The target is a transaldolase family protein from Vagococcus: MASIKQSHPETSLLATAIYSAEQMYLAALAGCQYIAPYVNRMQVAGIDPYEEIHLARTFIDQKDLTAQIMGASFKNTRQIKKSYQAGAHVTTVAPDVLKQMSTQTIVEQAIAQFEKDSRSLS

The starting binder is a nanobody of 120 residues: QVQLQESGGGLVQAGGSLRLSCAASGSIESIYITDWDRQAPGKQRELVATIFYSGSTVYADSVKGRFTISRDNAKNTVYLQMNSLKPEDTAVYYCNAVFRESRGKYKLYWGQGTQVTVSS

Folding the sequences together gives this model.
Amino acid sequence: MASIKQSHPETSLLATAIYSAEQMYLAALAGCQYIAPYVNRMQVAGIDPYEEIHLARTFIDQKDLTAQIMGASFKNTRQIKKSYQAGAHVTTVAPDVLKQMSTQTIVEQAIAQFEKDSRSLS
Amino acid sequence: QVQLQESGGGLVQAGGSLRLSCAASGSIESIYITDWDRQAPGKQRELVATIFYSGSTVYADSVKGRFTISRDNAKNTVYLQMNSLKPEDTAVYYCNAVFRESRGKYKLYWGQGTQVTVSS
């Protein structure tokens, strides 16, 4: 049973392991600041991540929600490009990107270096 | 080309019930998410209930247990059953829905809104 809570204005939540627009919309409604669709893992599971991102971005923009879609789980730069084209705001990207923009954990840093994927830095 | 038409609003006494309908017409391939929002005078618009393509539903805490969102796919209509109405439920209720117009092309449409007034 899910409920919508509008009482988390100061919460800096990261929603990870997202596989659908439904999950992204629910996370945005819950006040998550960052929502991380797992792009390559979605594709492996037979889900079109770019349609899901576009659908979620449409809701976020039209409902004036503040959540940002942060693409994650990339195998190659083409997936990063298509994620931005679909409406992702930022990405966790490969080591050849110089700066890190998002909140990071030791786990996220280790994964980014290990995978050698492009990184989104601003 | 897609049109949303709300109906079922009106004046009702506290404790009463109303059923809102949001009928979609036009060239429709798929409806992905339908929301009911409401806006009371001097307040910001707030989400009341959501129904997803999957059939999953979500409710605002203030209406949980009293309101039920449902869908009739054959009629392209989404309903909001509102029971145990309170004066605080007084607002203009808007339906809005995301439709797939073609591959990779989604658009959100809003209805005109229907007034619900709950007298004490």

The site is mostly helical. Target residues Y25, L26, L29, L55 and F59 offer hydrophobic surface, while E22, E51, H54 and K63 offer charges and hydrogen bonds. The binder's CDR2 meets target E22, Y25 and L26, its CDR1 spans Y25, L55, F59 and K63, and its CDR3 follows the stretch from E51 to K63.

Numbering is sequential along each chain and follows no antibody scheme. All structures and effects on binding here are computed, not measured. Each mutant is made from the running best, initially the starting binder, and compared with it.

When V to L at position 98 and R to T at position 100 are introduced together, predicted binding is weakened. In CDR3, V98 rests against target L55 and F59, and R100 forms a salt bridge with target E51. Threonine cannot keep that charge pair, but the mutant has no reliable modelled pose, and neither replacement can be blamed alone.

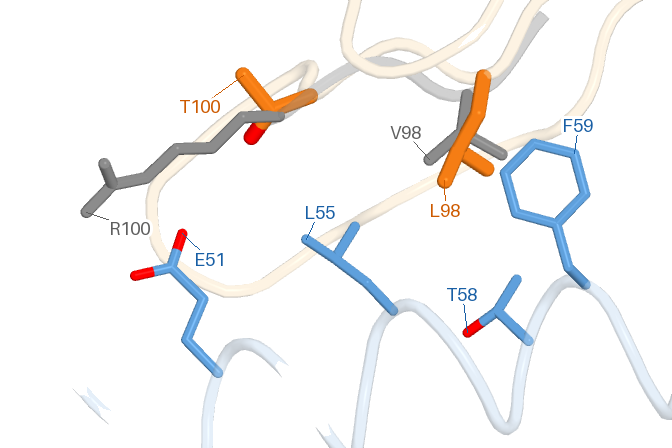
V to L at position 98 and R to T at position 100, with old side chains gray, new ones orange, and target E51, L55, T58 and F59 blue. In every panel, a dashed line is a polar contact in that particular model; only those that persist from model to model count as bonds in the text.

S to Y at position 54 with N to K at position 96 sends computed binding down. S54 in CDR2 hydrogen-bonds to target E22, and N96 in CDR3 to target K63. The mutant cannot be placed with confidence, so crowding by tyrosine and repulsion between the lysines are only possible explanations.

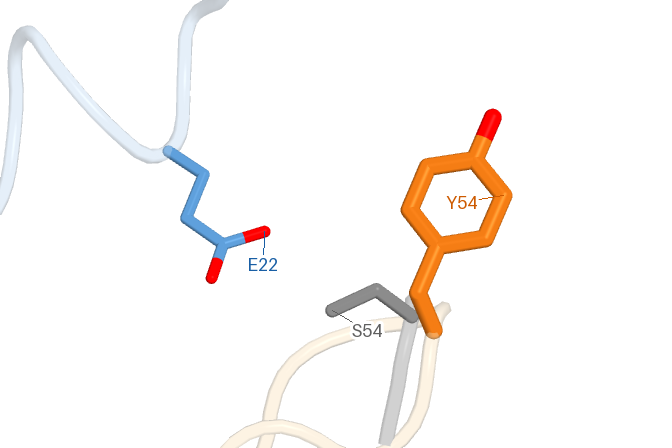
S to Y at position 54 beside target E22, with the mutant laid onto the earlier pose.

It seems from the prediction that S to D at position 54 is unfavorable to binding. The serine's hydrogen-bond partner, target E22, is acidic, so aspartate would plausibly put two negative charges side by side. No dependable pose is available to confirm this.

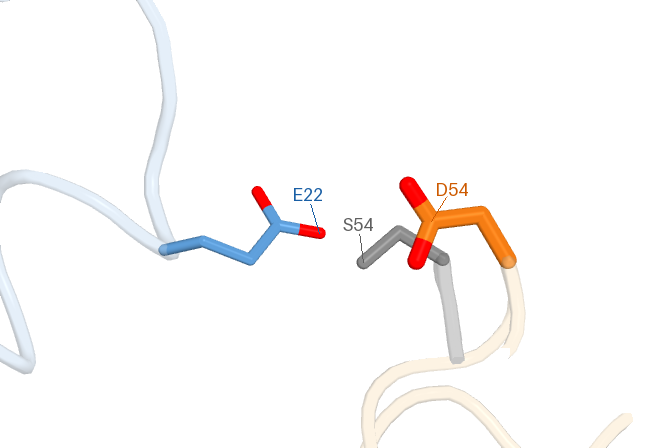
S to D at position 54, shown with target E22.

In terms of predicted binding, I to W at position 33 leaves the binder about on par with the running best. This CDR1 isoleucine touches target Y25 and F59, and tryptophan reaches A21 and L55 as well. There appears to be room for a large ring, yet the wider contact brings no clear benefit, and isoleucine stays.

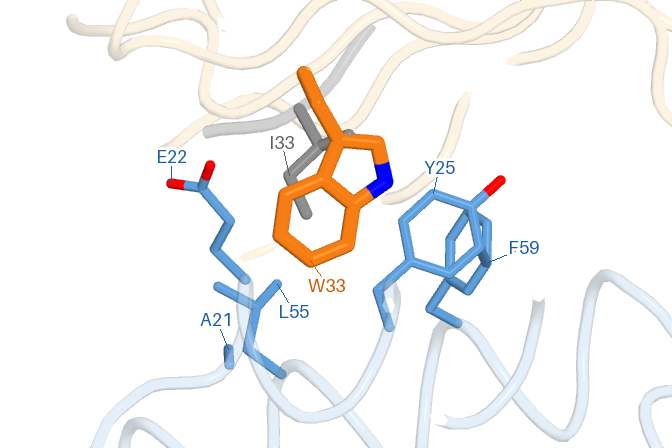
I to W at position 33 among target A21, E22, Y25, L55 and F59.

Expected affinity with D to Y at position 35 is compromised. D35 in CDR1 lies against target Y25 and K63, making a hydrogen bond to the first and a salt bridge with the second. Tyrosine removes the charge and adds bulk, which probably disrupts this arrangement, although the mutant's pose is uncertain.

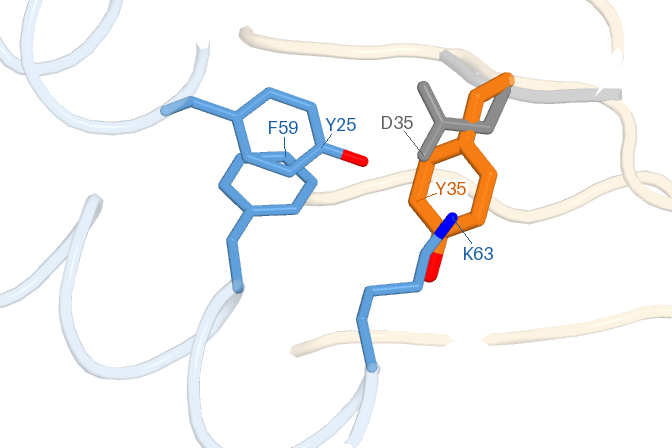
D to Y at position 35, laid onto the earlier pose near target Y25, F59 and K63.

When I to A at position 33 and G to L at position 104 are introduced, predicted binding improves. A33 keeps target F59 but gives up Y25. In CDR3, G104 offers only a backbone hydrogen bond to target H54; leucine keeps it, adds another to E51, and leans on Y50, E51 and H54. Binder R103 also gains salt bridges with target D48 and E51. The replacements are not separated here, and both pass into the new running best.

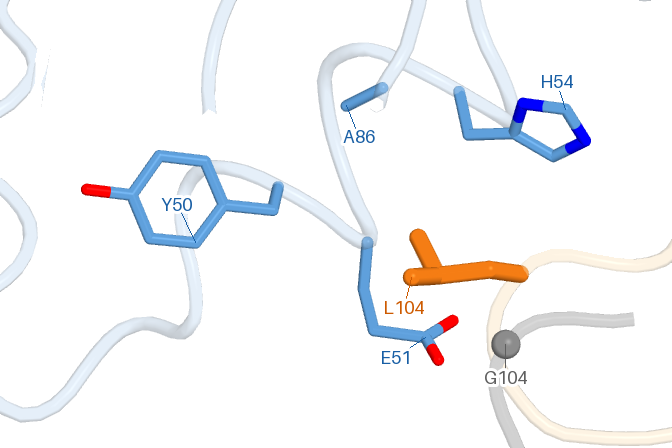
G to L at position 104, with target Y50, E51, H54 and A86.

F to R at position 52 with S to N at position 54 takes computed binding far below the running best. F52 in CDR2 covers target E22, Y25 and L26, while S54 bonds to E22. Arginine may be a poor substitute for a ring on this largely nonpolar patch, but with paired replacements and no trustworthy pose, the cause stays open.

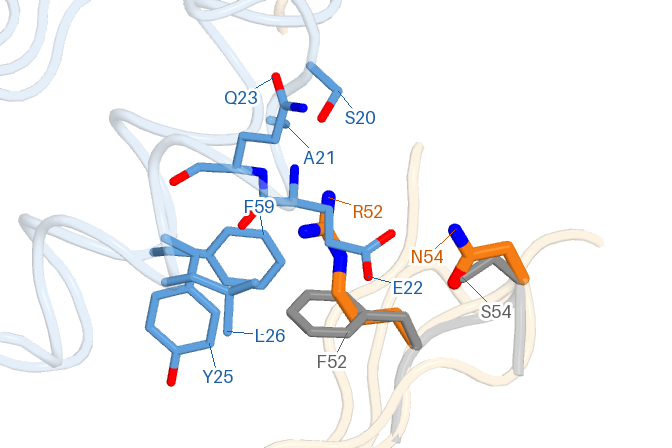
F to R at position 52 and S to N at position 54, laid onto the earlier pose around target E22, Y25 and L26.

L to V at position 108 seems inconsequential for modelled binding. This CDR3 leucine touches target Q62 and K63, whereas the shorter valine reaches only Q62, and binder R103 loses its salt bridge to target E51. Those contacts appear dispensable here, but with nothing gained, leucine remains.

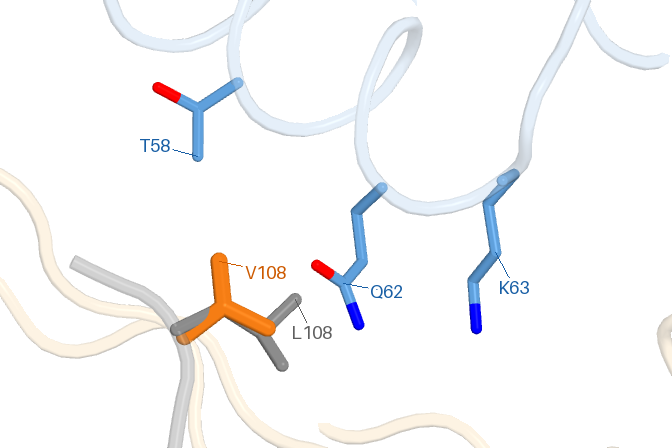
L to V at position 108 beside target T58, Q62 and K63.

Y to H at position 106 is predicted to make the binder superior to the running best. The CDR3 tyrosine hydrogen-bonds to target E51 and sits against H54, L55 and T58. Histidine preserves these contacts and adds hydrogen bonds to target H54 and the backbone of L55, suggesting that a compact polar ring fits better. Binder Y32 gains a hydrogen bond to target E51, while binder R103 lets go of E51 and binder F52 of target L26. H106 is carried forward.

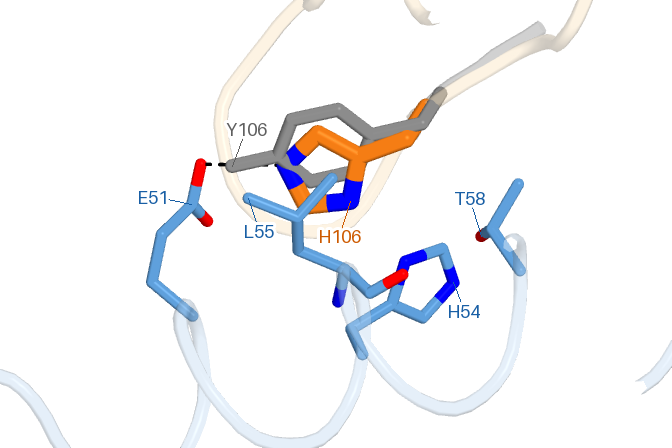
Y to H at position 106, with target E51, H54, L55 and T58.

Expected affinity with S to V at position 102 and L to N at position 108 is severely compromised. S102 in CDR3 only grazes target E51, and valine meets H54 instead. Position 108 trades its packing against target Q62 and K63 for a hydrogen bond between its backbone and that of Q62. The pose shifts: binder Y32 moves from target E51 and L55 to E22 and F59, and binder A33 loses F59. The cost may lie in this wider rearrangement.

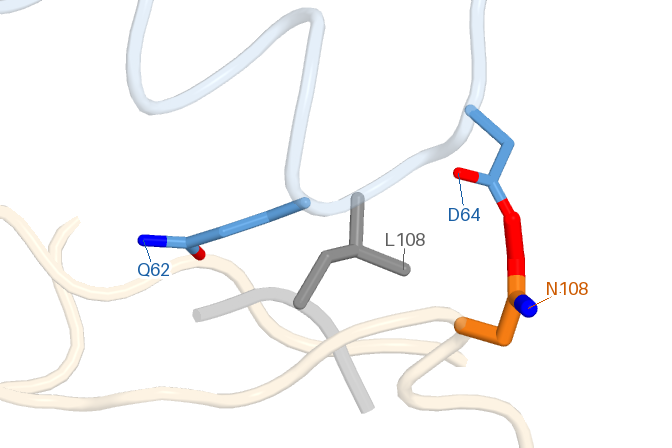
L to N at position 108 near target Q62 and D64, with the old binder laid onto the new pose.

When Y to F at position 32 and V to L at position 98 enter the running best, modelled binding is improved. Without its hydroxyl, the CDR1 ring loses the hydrogen bond to target E51 but touches A21, E22 and F59 in addition to L55. L98 keeps target L55 and F59 and adds T58, and binder L108 also reaches F59. Fuller coverage of the hydrophobic surface is a likely explanation, and both replacements are kept.

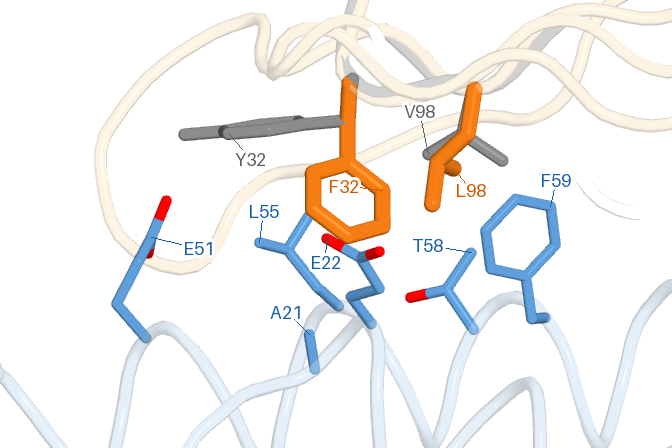
Y to F at position 32 and V to L at position 98, with target A21, E22, E51, L55, T58 and F59.

N to W at position 96 with L to M at position 104 brings computed binding sharply down. Tryptophan touches target K63 but lacks asparagine's hydrogen bond to it. Methionine extends to target E51 and A86, yet the backbone bond to H54 disappears. Binder F32, A33 and L108 all lose target F59, so the new side chains may together unsettle packing elsewhere.

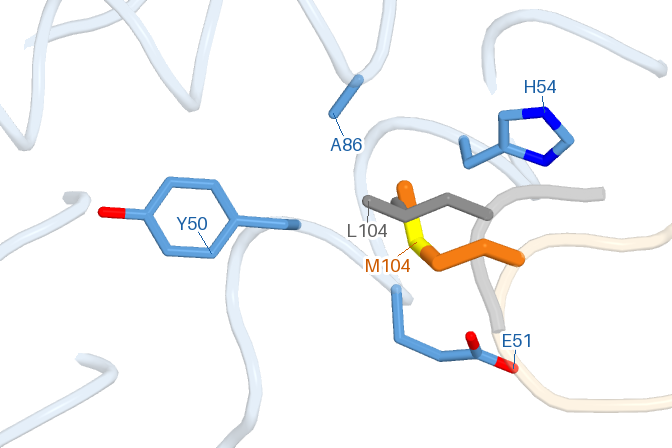
L to M at position 104 among target Y50, E51, H54 and A86.

It seems that A to F at position 33 is favorable to predicted binding. Alanine touches only target F59, while phenylalanine spans Y25, F59 and K63. Binder T50 also gains target Y25, though binder L108 loses F59. The ring probably fills space that alanine leaves open beside the target's aromatic side chains, and this mutant becomes the running best.

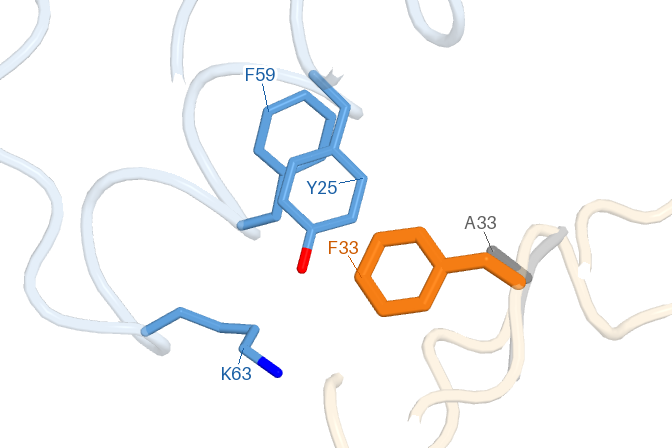
A to F at position 33, with target Y25, F59 and K63.

In computed binding, H to P at position 106 makes the binder inferior to the running best. Proline still lies against target H54, L55 and T58 but makes none of histidine's hydrogen bonds. Binder R100 switches its salt bridge from target E51 to E52, and binder R103 loses target D48. Packing alone appears insufficient here, and proline may also reshape the loop.

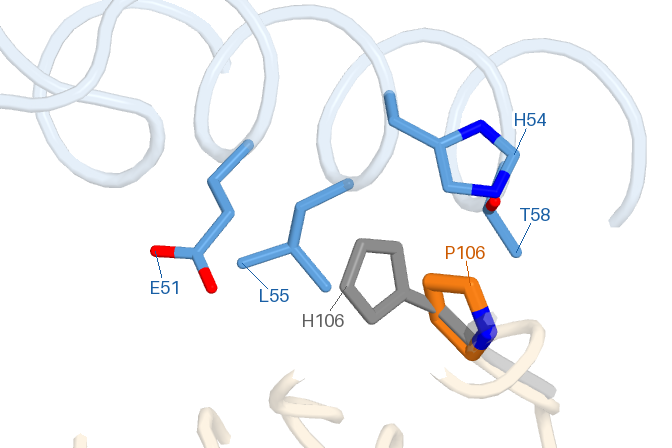
H to P at position 106 beside target E51, H54, L55 and T58.

Predicted affinity with F to G at position 33 is heavily compromised. The ring's contacts with target Y25, F59 and K63 vanish, and glycine makes no lasting contact in their place. Binder T50 loses target Y25 too. An unfilled space, perhaps with a looser backbone, would account for the drop.

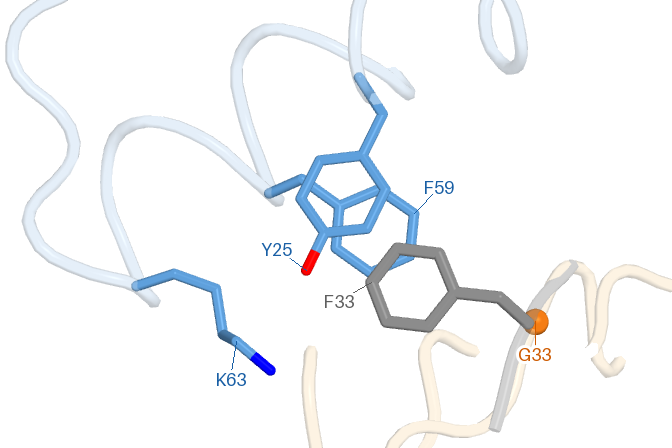
F to G at position 33, shown with target Y25, F59 and K63.

When L to G at position 104 is introduced, modelled binding is greatly weakened. Glycine retains the backbone bond to target H54 but loses the one to E51, along with the packing against Y50 and H54. Salt bridges from binder R103 to target D48 and binder R45 to target D64 also go. This reversal isolates L104, which seems both to cover target surface and to steady CDR3.

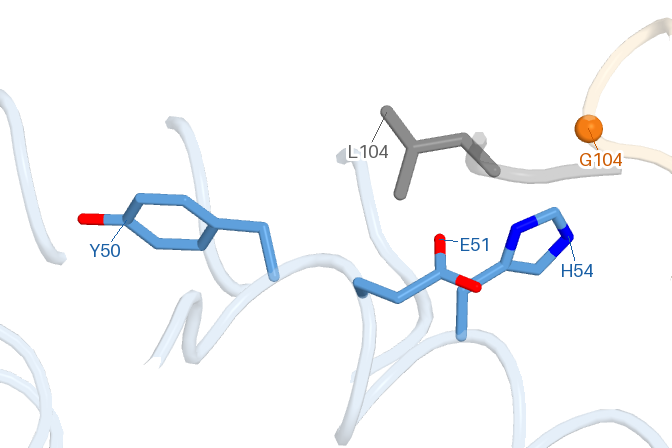
L to G at position 104 near target Y50, E51 and H54.

F to Y at position 52 with R to I at position 100 is predicted to make the binder far inferior to the running best. F52 lies on target E22, Y25 and L26, and R100 pairs with target E51 while touching L55. The mutant adopts a different pose, with Y52 against the target's S102 and I100 against the target's L98. These contacts do not reveal which replacement displaces the binder.

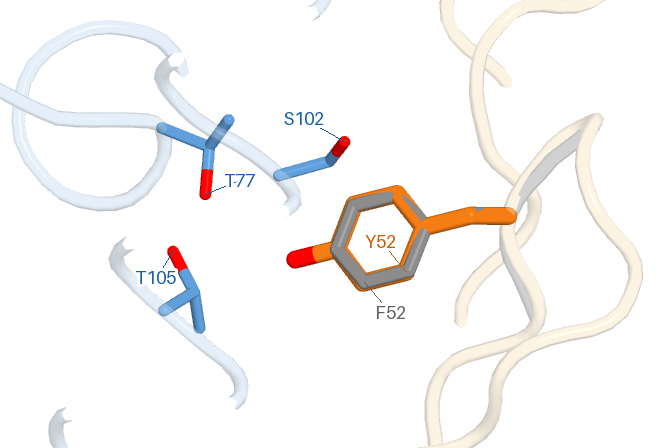
F to Y at position 52 with target T77, S102 and T105, the old binder laid onto the new pose.

The overall best design carries Y to F at position 32, I to F at position 33, V to L at position 98, G to L at position 104 and Y to H at position 106. It is predicted to bind far better than the starting nanobody, through a confidently modelled interface.

Its sequence is: QVQLQESGGGLVQAGGSLRLSCAASGSIESIFFTDWDRQAPGKQRELVATIFYSGSTVYADSVKGRFTISRDNAKNTVYLQMNSLKPEDTAVYYCNALFRESRLKHKLYWGQGTQVTVSS

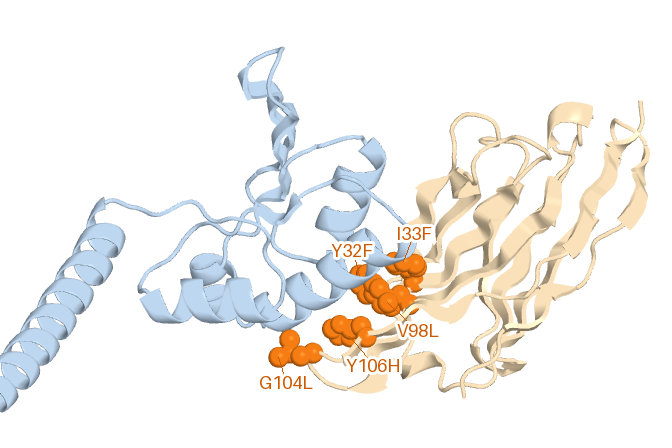
The whole final complex, with the target pale blue, the binder pale orange, and side chains that differ from the start as orange spheres.

Against this target, the predictions favor hydrophobic coverage of Y25, L26, L55 and F59, supplied by binder F32, F33, F52 and L98. Position 33 prefers phenylalanine to alanine or glycine, though size is not everything, since tryptophan only matches isoleucine. F32 and L98 are supported as a pair. Along target Y50 to T58, the predictions favor leucine at binder position 104 and a compact hydrogen-bonding ring, histidine, at 106. Position 108 accepts either leucine or valine.

Around that core, the favored binder matches the target's polar groups. Binder S54 and S56 bond to target E22, and binder D35, D37 and N96 surround target K63. Binder R45, R100 and R103 pair with target D64, E51 and D48, respectively.

The predictions argue against glycine at binder position 33 or 104, proline at 106, aspartate at 54 and tyrosine at 35. Every mutant that replaces binder F52, N96 or R100 also fares worse, although always alongside a second replacement, so keeping those residues is a reasonable precaution whose individual value remains untested.